# Fitting a minibinder to a bacterial protein's helices and loops

The surface this binder covers is a patchwork of helices and loops, where aromatic and aliphatic side chains mingle with charged ones. It belongs to a bacterial carboxymuconolactone decarboxylase-like domain-containing protein, and the binder is a three-helix design of 63 residues.

Target sequence: MKYILKPLQEPFSELASAIFAKYPKGKDGYIIQLFRVFANSDRFLKGKGVVGLLDKESPLSIREREIVILRVTANLNCEYEWGVHVSAFSKAAELDDKQIAATRLSAPVVDCWTKRDQLLLKSVDDLCSNAQIQLPHYDTFQNTWNLEQQLEIFALCGNYHTVSFIANTTRLDPEDTSAKFPSN

Starting binder: GDDDDVDLDKKSSKEIVEVMMEAADIAEEQGDDGVNLETLAYMFVGYPAEFQAFVKRVLARRR

The two are predicted to dock like this:
């Protein structure tokens, strides 16, 4: 017997139906693919697998959060989640098209970033590759972000690895209105 | 006016995210766990007119 993880379709379970009844929905009641994958697990729908770290109480600015999220999802080749975040938040994060495209480039040595942005990108790359921010820039990282901010950066990296594992493994195509990775 | 506070056509991108956060706070207080920034963001991307109507209804719960 093979357990195939994929976006569920109607009819949903009683629990999923009750939870989705409260969701904001698209045309004709559409629930996006990622949440329909989560519907395979009551615990995931209740927030135990992927938590909301984009709330008002976050110690990070919208720009900082989106740089981390776009870099993590770009590093993991997760077009599904990268595209939703570009479309939903890049303007509010004050990221221009050059910066958005640059999240897909290798090393963070690109002239479109401030030094603070470059440090954040390099820290995310270290976390993705080594599970540890490397010296010597770890010293500068510790001087730049306070303790709550440091933990939040780590949590965002972890959270968007989980999202990327799910979206990539289940082979979700980008939502029709989401941004796509730049050509090249 | 009060209606201008919920009119998304007159808001900057940052103000729209702030509206999402406020709507999520109101919904959480009422036990609506599925109304959060992640679900609101996905609706905003794909269905902006429905998004505006939805957040107006959620924000009206406090008025």
């Amino acid at each position: 017997m093979k357990y195939i993880l994929k976006p569920l379709q109607e009819p949903f379970s009683e629990l999923a139906s009750a939870i989705f009844a409260k969701y904001p929905k698209g045309k004709d009641g559409y629930i996006i693919q990622l949440f329909r994958v989560f519907a395979n697990s009551d615990r995931f729908l209740k927030g135990k697998g992927v938590v909301g770290l984009l709330d008002k109480e976050s110690p990070l600015s919208i720009r900082e959060r989106e740089i981390v999220i776009l870099r993590v999802t770009a590093n993991l080749n997760c077009e599904y989640e990268w595209g939703v975040h570009v479309s939903a938040f890049s303007k509010a994060a004050e990221l221009d098209d050059k910066q958005i495209a640059a999240t897909r480039l290798s090393a963070p040595v690109v002239d479109c970033w401030t030094k603070r942005d470059q440090l954040l990108l390099k820290s995310v790359d270290d976390l993705c590759s080594n599970a540890q921010i490397q010296l010597p820039h770890y010293d500068t990282f510790q001087n730049t972000w306070n303790l709550e901010q440091q933990l939040e950066i780590f949590a965002l990296c972890g959270n968007y690895h989980t999202v990327s594992f799910i979206a990539n493994t289940t082979r979700l195509d980008p939502e029709d209105t989401s941004a796509k990775f730049p050509s090249n | 006016g009060d209606d201008d506070d919920v009119d998304l056509d007159k808001k900057s991108s940052k103000e729209i995210v702030e509206v999402m956060m406020e709507a999520a706070d109101i919904a959480e207080e009422q036990g609506d766990d599925g109304v959060n920034l992640e679900t609101l963001a996905y609706m905003f991307v794909g269905y902006p007119a429905e998004f505006q109507a939805f957040v107006k209804r959620v924000l009206a719960r406090r008025r």

All structures and changes in binding here come from computer prediction, with nothing measured at the bench. Each mutant is made from the best design so far, the incumbent, and its mutations are carried forward only if it takes that place. Mutations are always in the binder.

## 1. What happens with glutamate in place of Lys14 and aspartate in place of Gly34?

The predicted effect is negative. Lys14, on the binder's first helix, forms a salt bridge with target Glu94 and rests against Ala92. Glutamate loses the bridge and only grazes the alanine, while the new loop aspartate meets target Ile19. The lost charge pair is a plausible cause, though neither mutation is tested alone.

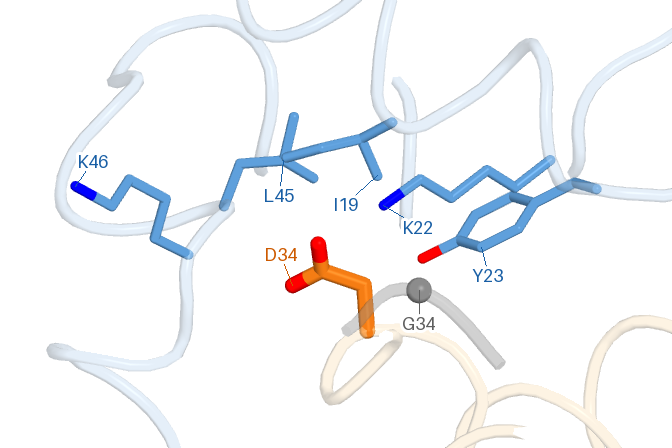
Aspartate (orange) in place of Gly34 (gray), with target residues including Ile19, Lys22 and Tyr23 in blue. Throughout, dashed lines are the polar contacts of just the one model drawn; the text counts only contacts that most of the models share.

## 2. What does histidine in place of Tyr42 do?

It is predicted to be advantageous, and this mutant becomes the incumbent. From the second helix, tyrosine lies against target Ile32, Phe35 and Val84 and hydrogen bonds to Glu81. Histidine keeps all of this and adds target Leu34.

The smaller polar ring may let the binder settle differently: its loop at positions 33 to 35 gains contacts with target Ile19 and Tyr23, although its Thr39 and Leu40 leave target Pro24.

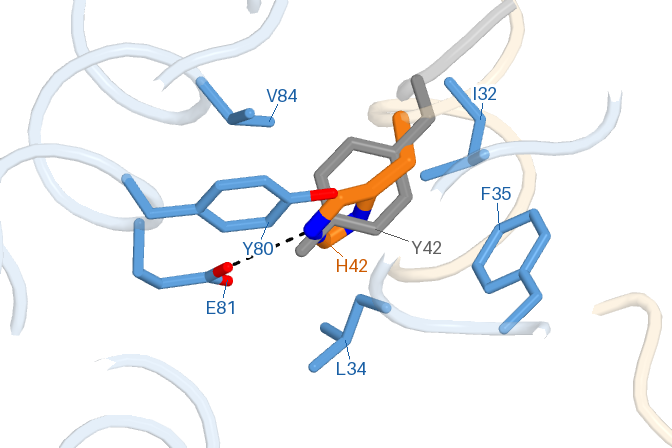
Histidine in place of Tyr42, among target Ile32, Leu34, Phe35, Glu81 and Val84.

## 3. How about phenylalanine in place of Ala41 and threonine in place of Tyr47?

The pair is predicted to be severely damaging. The mutant cannot be placed reliably on the target, so only the old contacts offer clues. Binder Ala41 sits against target Phe89, where a large ring may not fit, and binder Tyr47 spreads along the target loop from Pro24 to Ile32, a reach threonine probably cannot match.

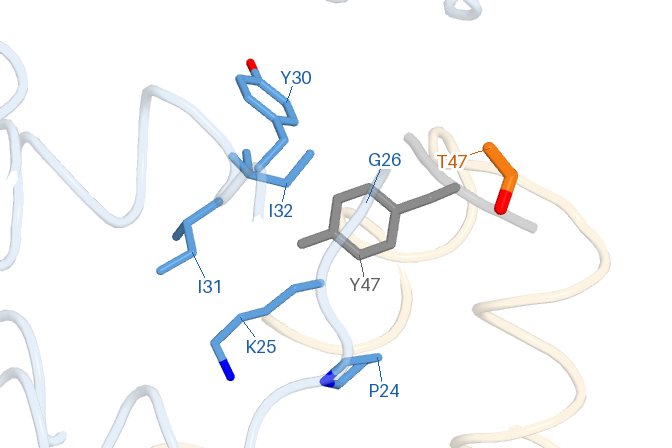
Threonine in place of Tyr47, overlaid on the incumbent's pose beside target Pro24, Tyr30 and Ile32.

## 4. What comes of alanine in place of Ser13 and valine in place of Asp33?

Both together are predicted to be tolerated, without gain, so the incumbent stays. Alanine touches target Lys91 and Ala92 just as serine does. In the loop, valine keeps the contact with target Ile19 and adds Lys46, to no evident benefit.

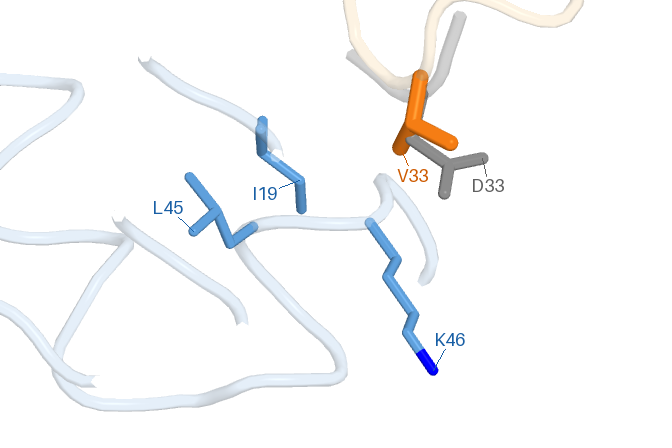
Valine in place of Asp33, near target Ile19, Leu45 and Lys46.

## 5. What follows from methionine in place of Glu38 and isoleucine in place of Glu50?

The predicted effect is strongly negative. Glu38, on the binder's second helix, lies against target Leu54 and hydrogen bonds to His85 and Tyr160. Methionine trades these for contact with the target's Phe38. On the third helix, isoleucine keeps target Gly26 but loses Lys25. Leaving polar target groups without a partner may be costly, but either mutation could be responsible.

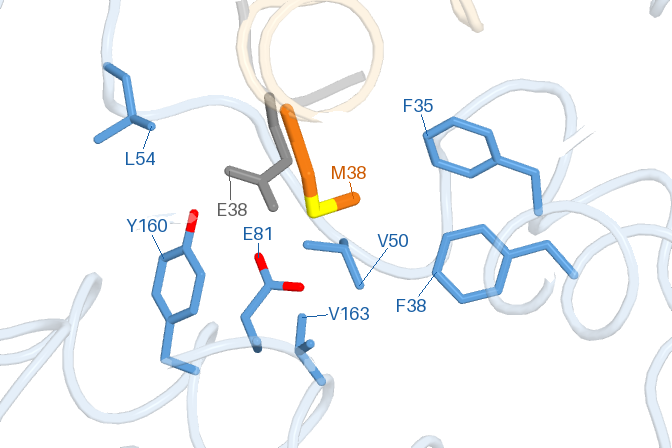
Methionine in place of Glu38, with target Phe38, Leu54, Glu81 and Tyr160.

## 6. How does the binder fare with tyrosine in place of Met21 and valine in place of Leu37?

The predicted effect is positive, and both mutations are carried forward. Met21, on the binder's first helix, touches target Lys56 and Ile62. Tyrosine lies along target Asp55 and Lys56 and hydrogen bonds to Arg65, sensible chemistry for a charged patch.

Valine preserves leucine's contacts with target Leu54 and Phe89, while binder Met20 and Phe44 now reach target Phe89 and Ala88, respectively. This comparison cannot divide the credit between the mutations.

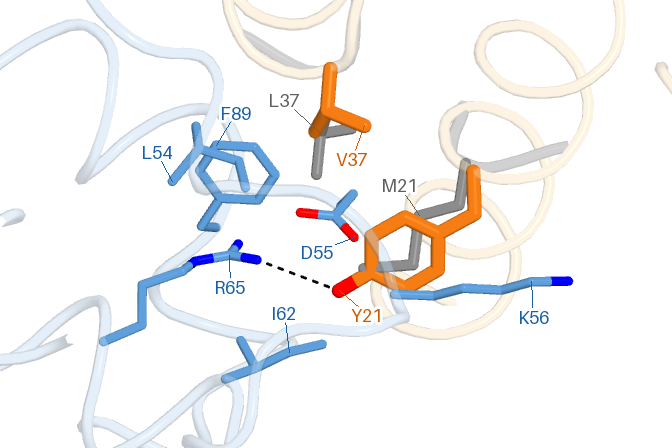
Tyrosine in place of Met21 and valine in place of Leu37, with target Leu54, Asp55, Lys56, Arg65 and Phe89.

## 7. What about serine in place of Lys14 and leucine in place of Val45?

This mutant is predicted to be highly damaging. Serine cannot form the salt bridge to target Glu94. Near the end of the second helix, leucine still touches target Val84, Ser87 and Ala88, but it loses valine's contact with target Ser178 and the backbone hydrogen bond to Thr177. The longer side chain may hold the backbone away from that loop, and either loss could matter.

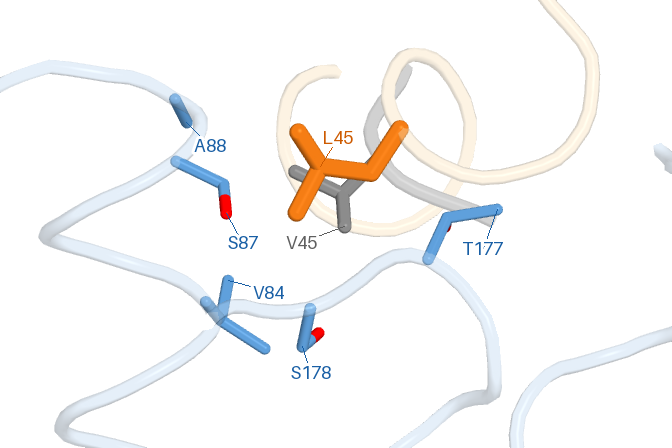
Leucine in place of Val45, beside target Val84, Ser87, Ala88, Thr177 and Ser178.

## 8. What does tryptophan in place of Tyr47 change?

The mutation is predicted to be damaging. Tryptophan still meets the target loop at Gly26, Tyr30 and Ile32 and picks up Lys27, but it lets go of Pro24 and Lys25. The binder's other loop also loses contacts with target Ile19 and Tyr23. The larger ring seems to seat differently, with effects beyond its own site.

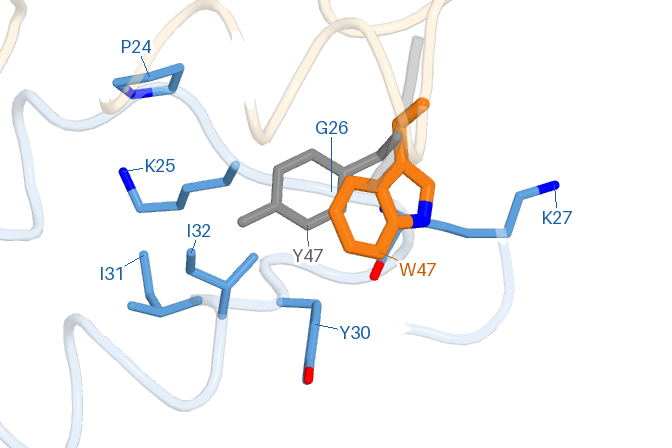
Tryptophan in place of Tyr47, with target Pro24, Gly26, Lys27, Tyr30 and Ile32.

## 9. What is the effect of histidine in place of Asp33?

It is predicted to be tolerated, and the incumbent is unchanged. Aspartate touches target Ile19, whereas histidine finds no lasting partner. Together with the earlier valine, this suggests that the side chain at this loop position contributes little.

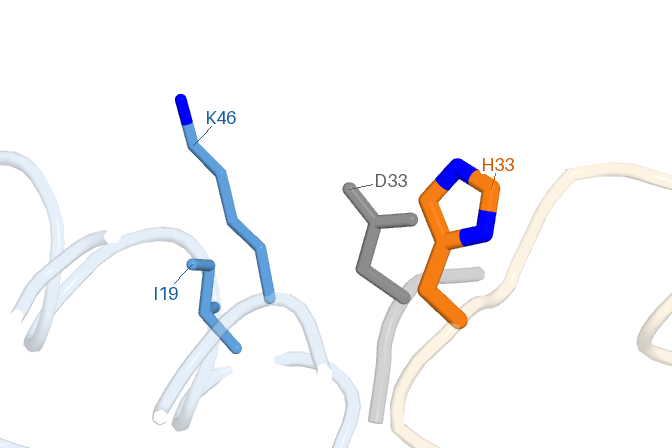
Histidine in place of Asp33, near target Ile19 and Lys46.

## 10. How does phenylalanine in place of Tyr21 compare?

Here the predicted effect is negative. The ring still lies along target Asp55 and Lys56 and even adds Ile62, but without a hydroxyl it cannot hydrogen bond to target Arg65. Since that hydroxyl is the only chemical difference, the bond is probably part of what makes tyrosine useful here.

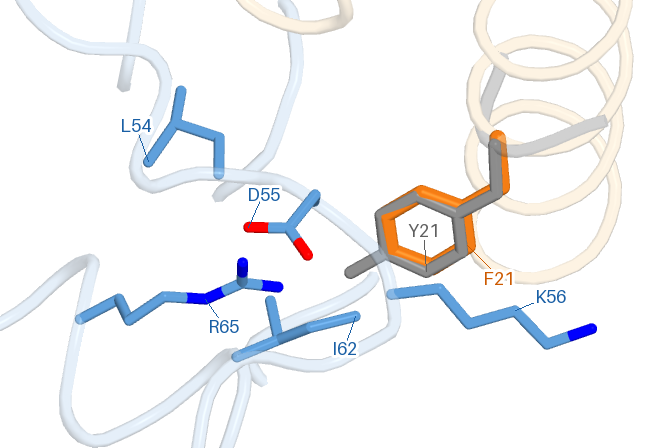
Phenylalanine in place of Tyr21, with target Asp55, Lys56, Ile62 and Arg65.

## 11. What happens with glutamate in place of Gly46?

It is predicted to be damaging. Glycine, at the end of the second helix, only brushes the target. Glutamate makes new hydrogen bonds to target Thr177 and Ser178, but brings its negative charge close to target Glu175. Elsewhere, binder Asp32 loses its salt bridge with target Lys22. Repulsion and rearrangement may outweigh the added bonds.

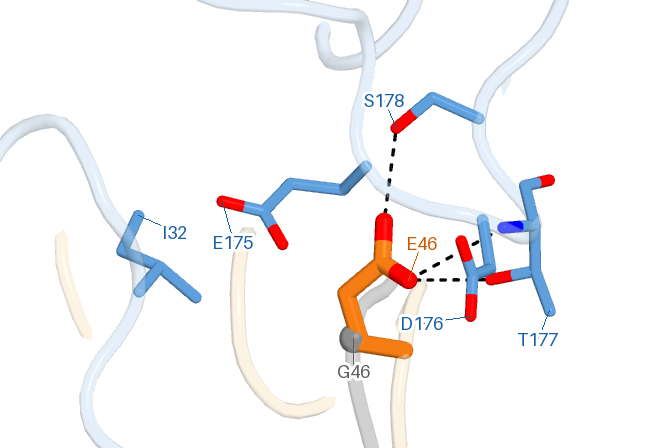
Glutamate in place of Gly46, beside target Glu175, Thr177 and Ser178.

## 12. What comes of leucine in place of Lys14 and isoleucine in place of Phe51?

The predicted effect is sharply negative. No dependable arrangement of the complex emerges, so the new contacts are unknown. Leucine has no charge to offer target Glu94. Phe51, on the binder's third helix, only skims target Pro24, so any cost there might arise within the binder's own fold.

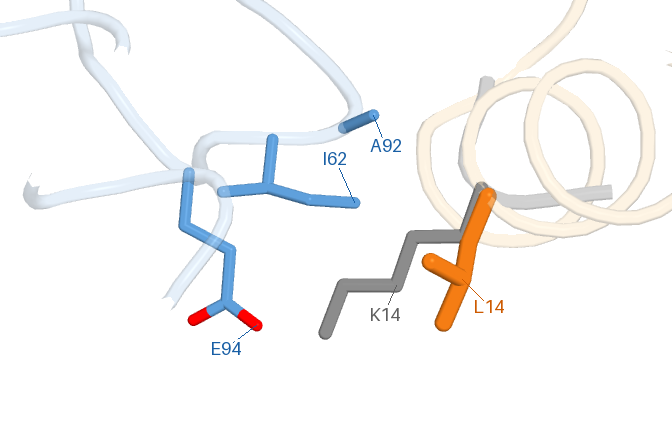
Leucine in place of Lys14, with target Ile62, Ala92 and Glu94.

## 13. How about glutamine in place of Lys14 and isoleucine in place of Val45?

The combination is predicted to be very damaging. Glutamine stays against target Ala92 but loses the bridge to Glu94. Isoleucine keeps the backbone hydrogen bond to target Thr177, yet leaves Val84, and binder Phe44 parts from target Ala88.

Every replacement of binder Lys14 so far removes its positive charge and accompanies a setback. That points to the salt bridge, although a second mutation is always present.

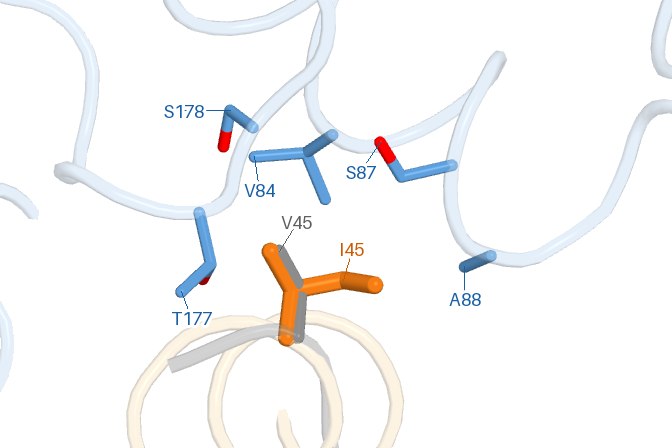
Isoleucine in place of Val45, among target Val84, Ser87, Ala88 and Thr177.

## 14. What do leucine in place of Lys11 and isoleucine in place of Val58 do?

They are predicted to be advantageous, making this mutant the incumbent. Neither position, one in a loop and one on the third helix, holds a steady contact with the target before or after. Binder Asp33 gains contact with target Lys46 and a backbone hydrogen bond to Tyr23, while binder Asp32 loses its bridge to target Lys22. The contacts do not clearly explain the gain; better packing within the binder is one possibility.

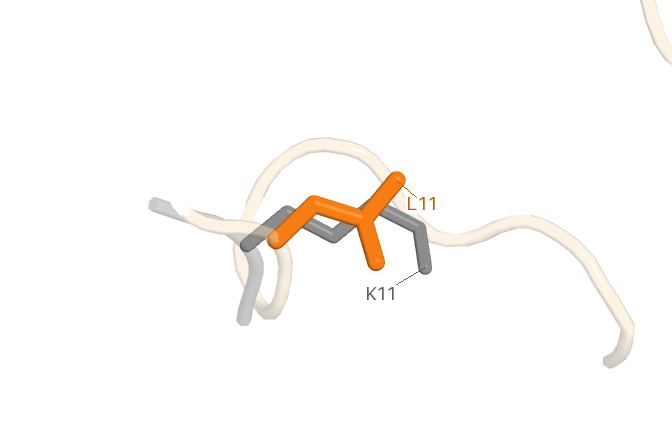
Leucine in place of Lys11, with no target residue near enough to draw.

## 15. What follows from lysine in place of Glu38 and glutamine in place of Glu50?

The predicted effect is about neutral, and neither mutation is kept. Binder Glu38 hydrogen bonds to target His85 and Tyr160 but sits near the like-charged Glu81. Lysine gives up those bonds and forms a salt bridge with that target glutamate, while glutamine maintains the contact with target Lys25. One polar interaction may compensate for another, an exchange the earlier methionine could not offer.

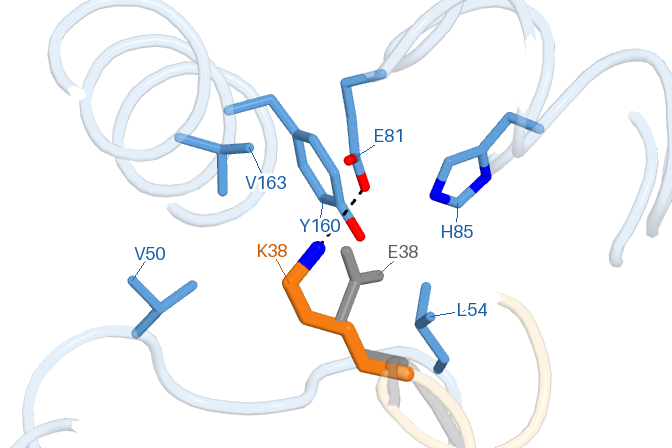
Lysine in place of Glu38, with target Leu54, Glu81, His85 and Tyr160.

## 16. How does the binder fare with phenylalanine in place of Tyr47?

The change is predicted to be damaging. In this incumbent, tyrosine hydrogen bonds to the backbone of target Ile32. Phenylalanine loses that bond, along with contacts to target Pro24, Lys25 and Ile32, and picks up Lys27. Tryptophan shows a similar drift, suggesting that tyrosine's size and hydroxyl together position the ring.

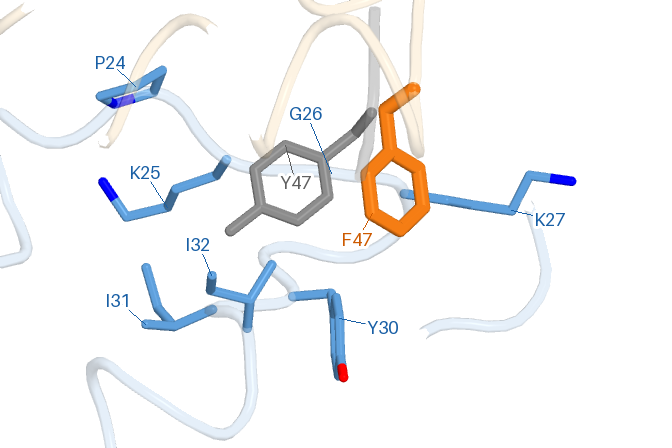
Phenylalanine in place of Tyr47, beside target Pro24, Lys25, Lys27, Tyr30 and Ile32.

## 17. What does serine in place of Thr39 change?

It is predicted to be tolerated, with no advantage, so threonine stays. Both residues touch target Phe35 from the second helix, and threonine's extra methyl group appears dispensable.

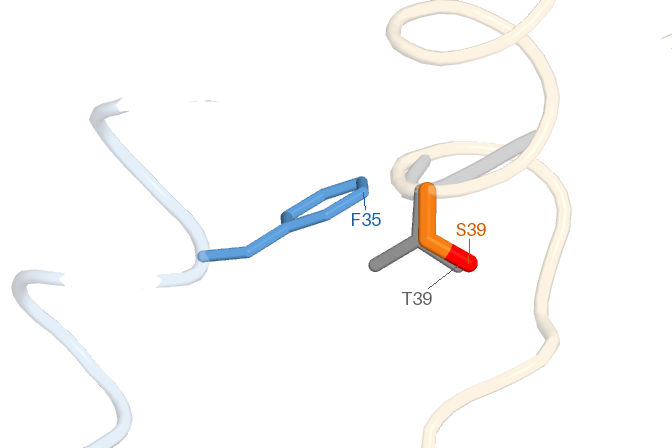
Serine in place of Thr39, next to target Phe35.

## 18. What is the effect of leucine in place of Phe51?

The predicted effect is negative. Phenylalanine hardly reaches target Pro24 and leucine makes no steady contact, yet the binder shifts on the target. Binder Asp33 exchanges its partners for a salt bridge with target Lys22, and binder Glu38 gains contacts with target Gly52 and Leu53. The ring may brace the binder's helices, which would also fit the earlier mutant with isoleucine here.

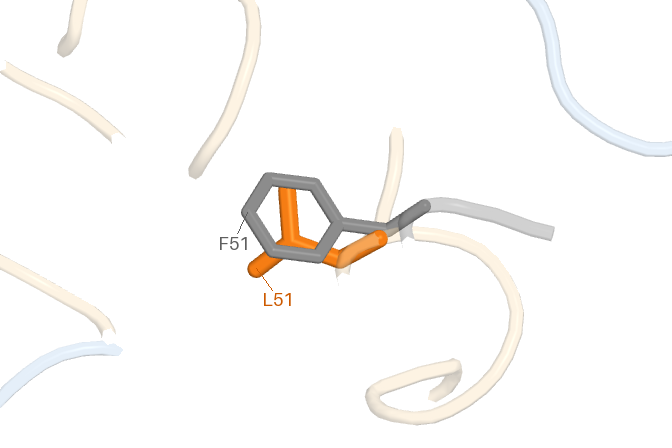
Leucine in place of Phe51, with the old binder overlaid on the new pose and no target residue near enough to draw.

## What this target wants from a binder

The best design is mutant 14, which is predicted to be far better than the start and has a confidently modelled interface. It carries leucine in place of Lys11, tyrosine in place of Met21, valine in place of Leu37, histidine in place of Tyr42 and isoleucine in place of Val58.

Final binder: GDDDDVDLDKLSSKEIVEVMYEAADIAEEQGDDGVNVETLAHMFVGYPAEFQAFVKRILARRR

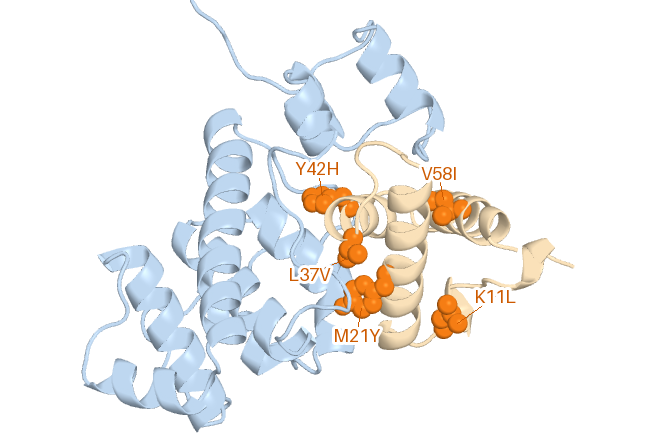
The whole final complex, with the target pale blue, the binder pale orange and side chains that differ from the start as orange spheres.

The predictions favor compact side chains along the binder's second helix. Histidine at 42 fits among hydrophobic target residues while hydrogen bonding to target Glu81. Binder Val37 and Ala41 cover target Phe89, and binder Val45 reaches both target Val84 and the Thr177 loop, though these three are changed only in paired mutations. Position 38 appears to want a charged group that finds a polar partner.

Around that helix, the predictions favor tyrosine at 21 for its bond to target Arg65, tyrosine at 47 along the target loop from Pro24 to Ile32, and probably lysine at 14 opposite target Glu94. Binder positions 13, 33 and 39 accept the substitutions tried.

They disfavor removing either tyrosine hydroxyl, enlarging the ring at 47, placing an acid at 46 beside target Glu175 and, less certainly, adding bulk at 41 or 45. They also favor keeping binder Phe51 and the Leu11 and Ile58 pair, so a residue with little or no target contact should not be assumed free to change.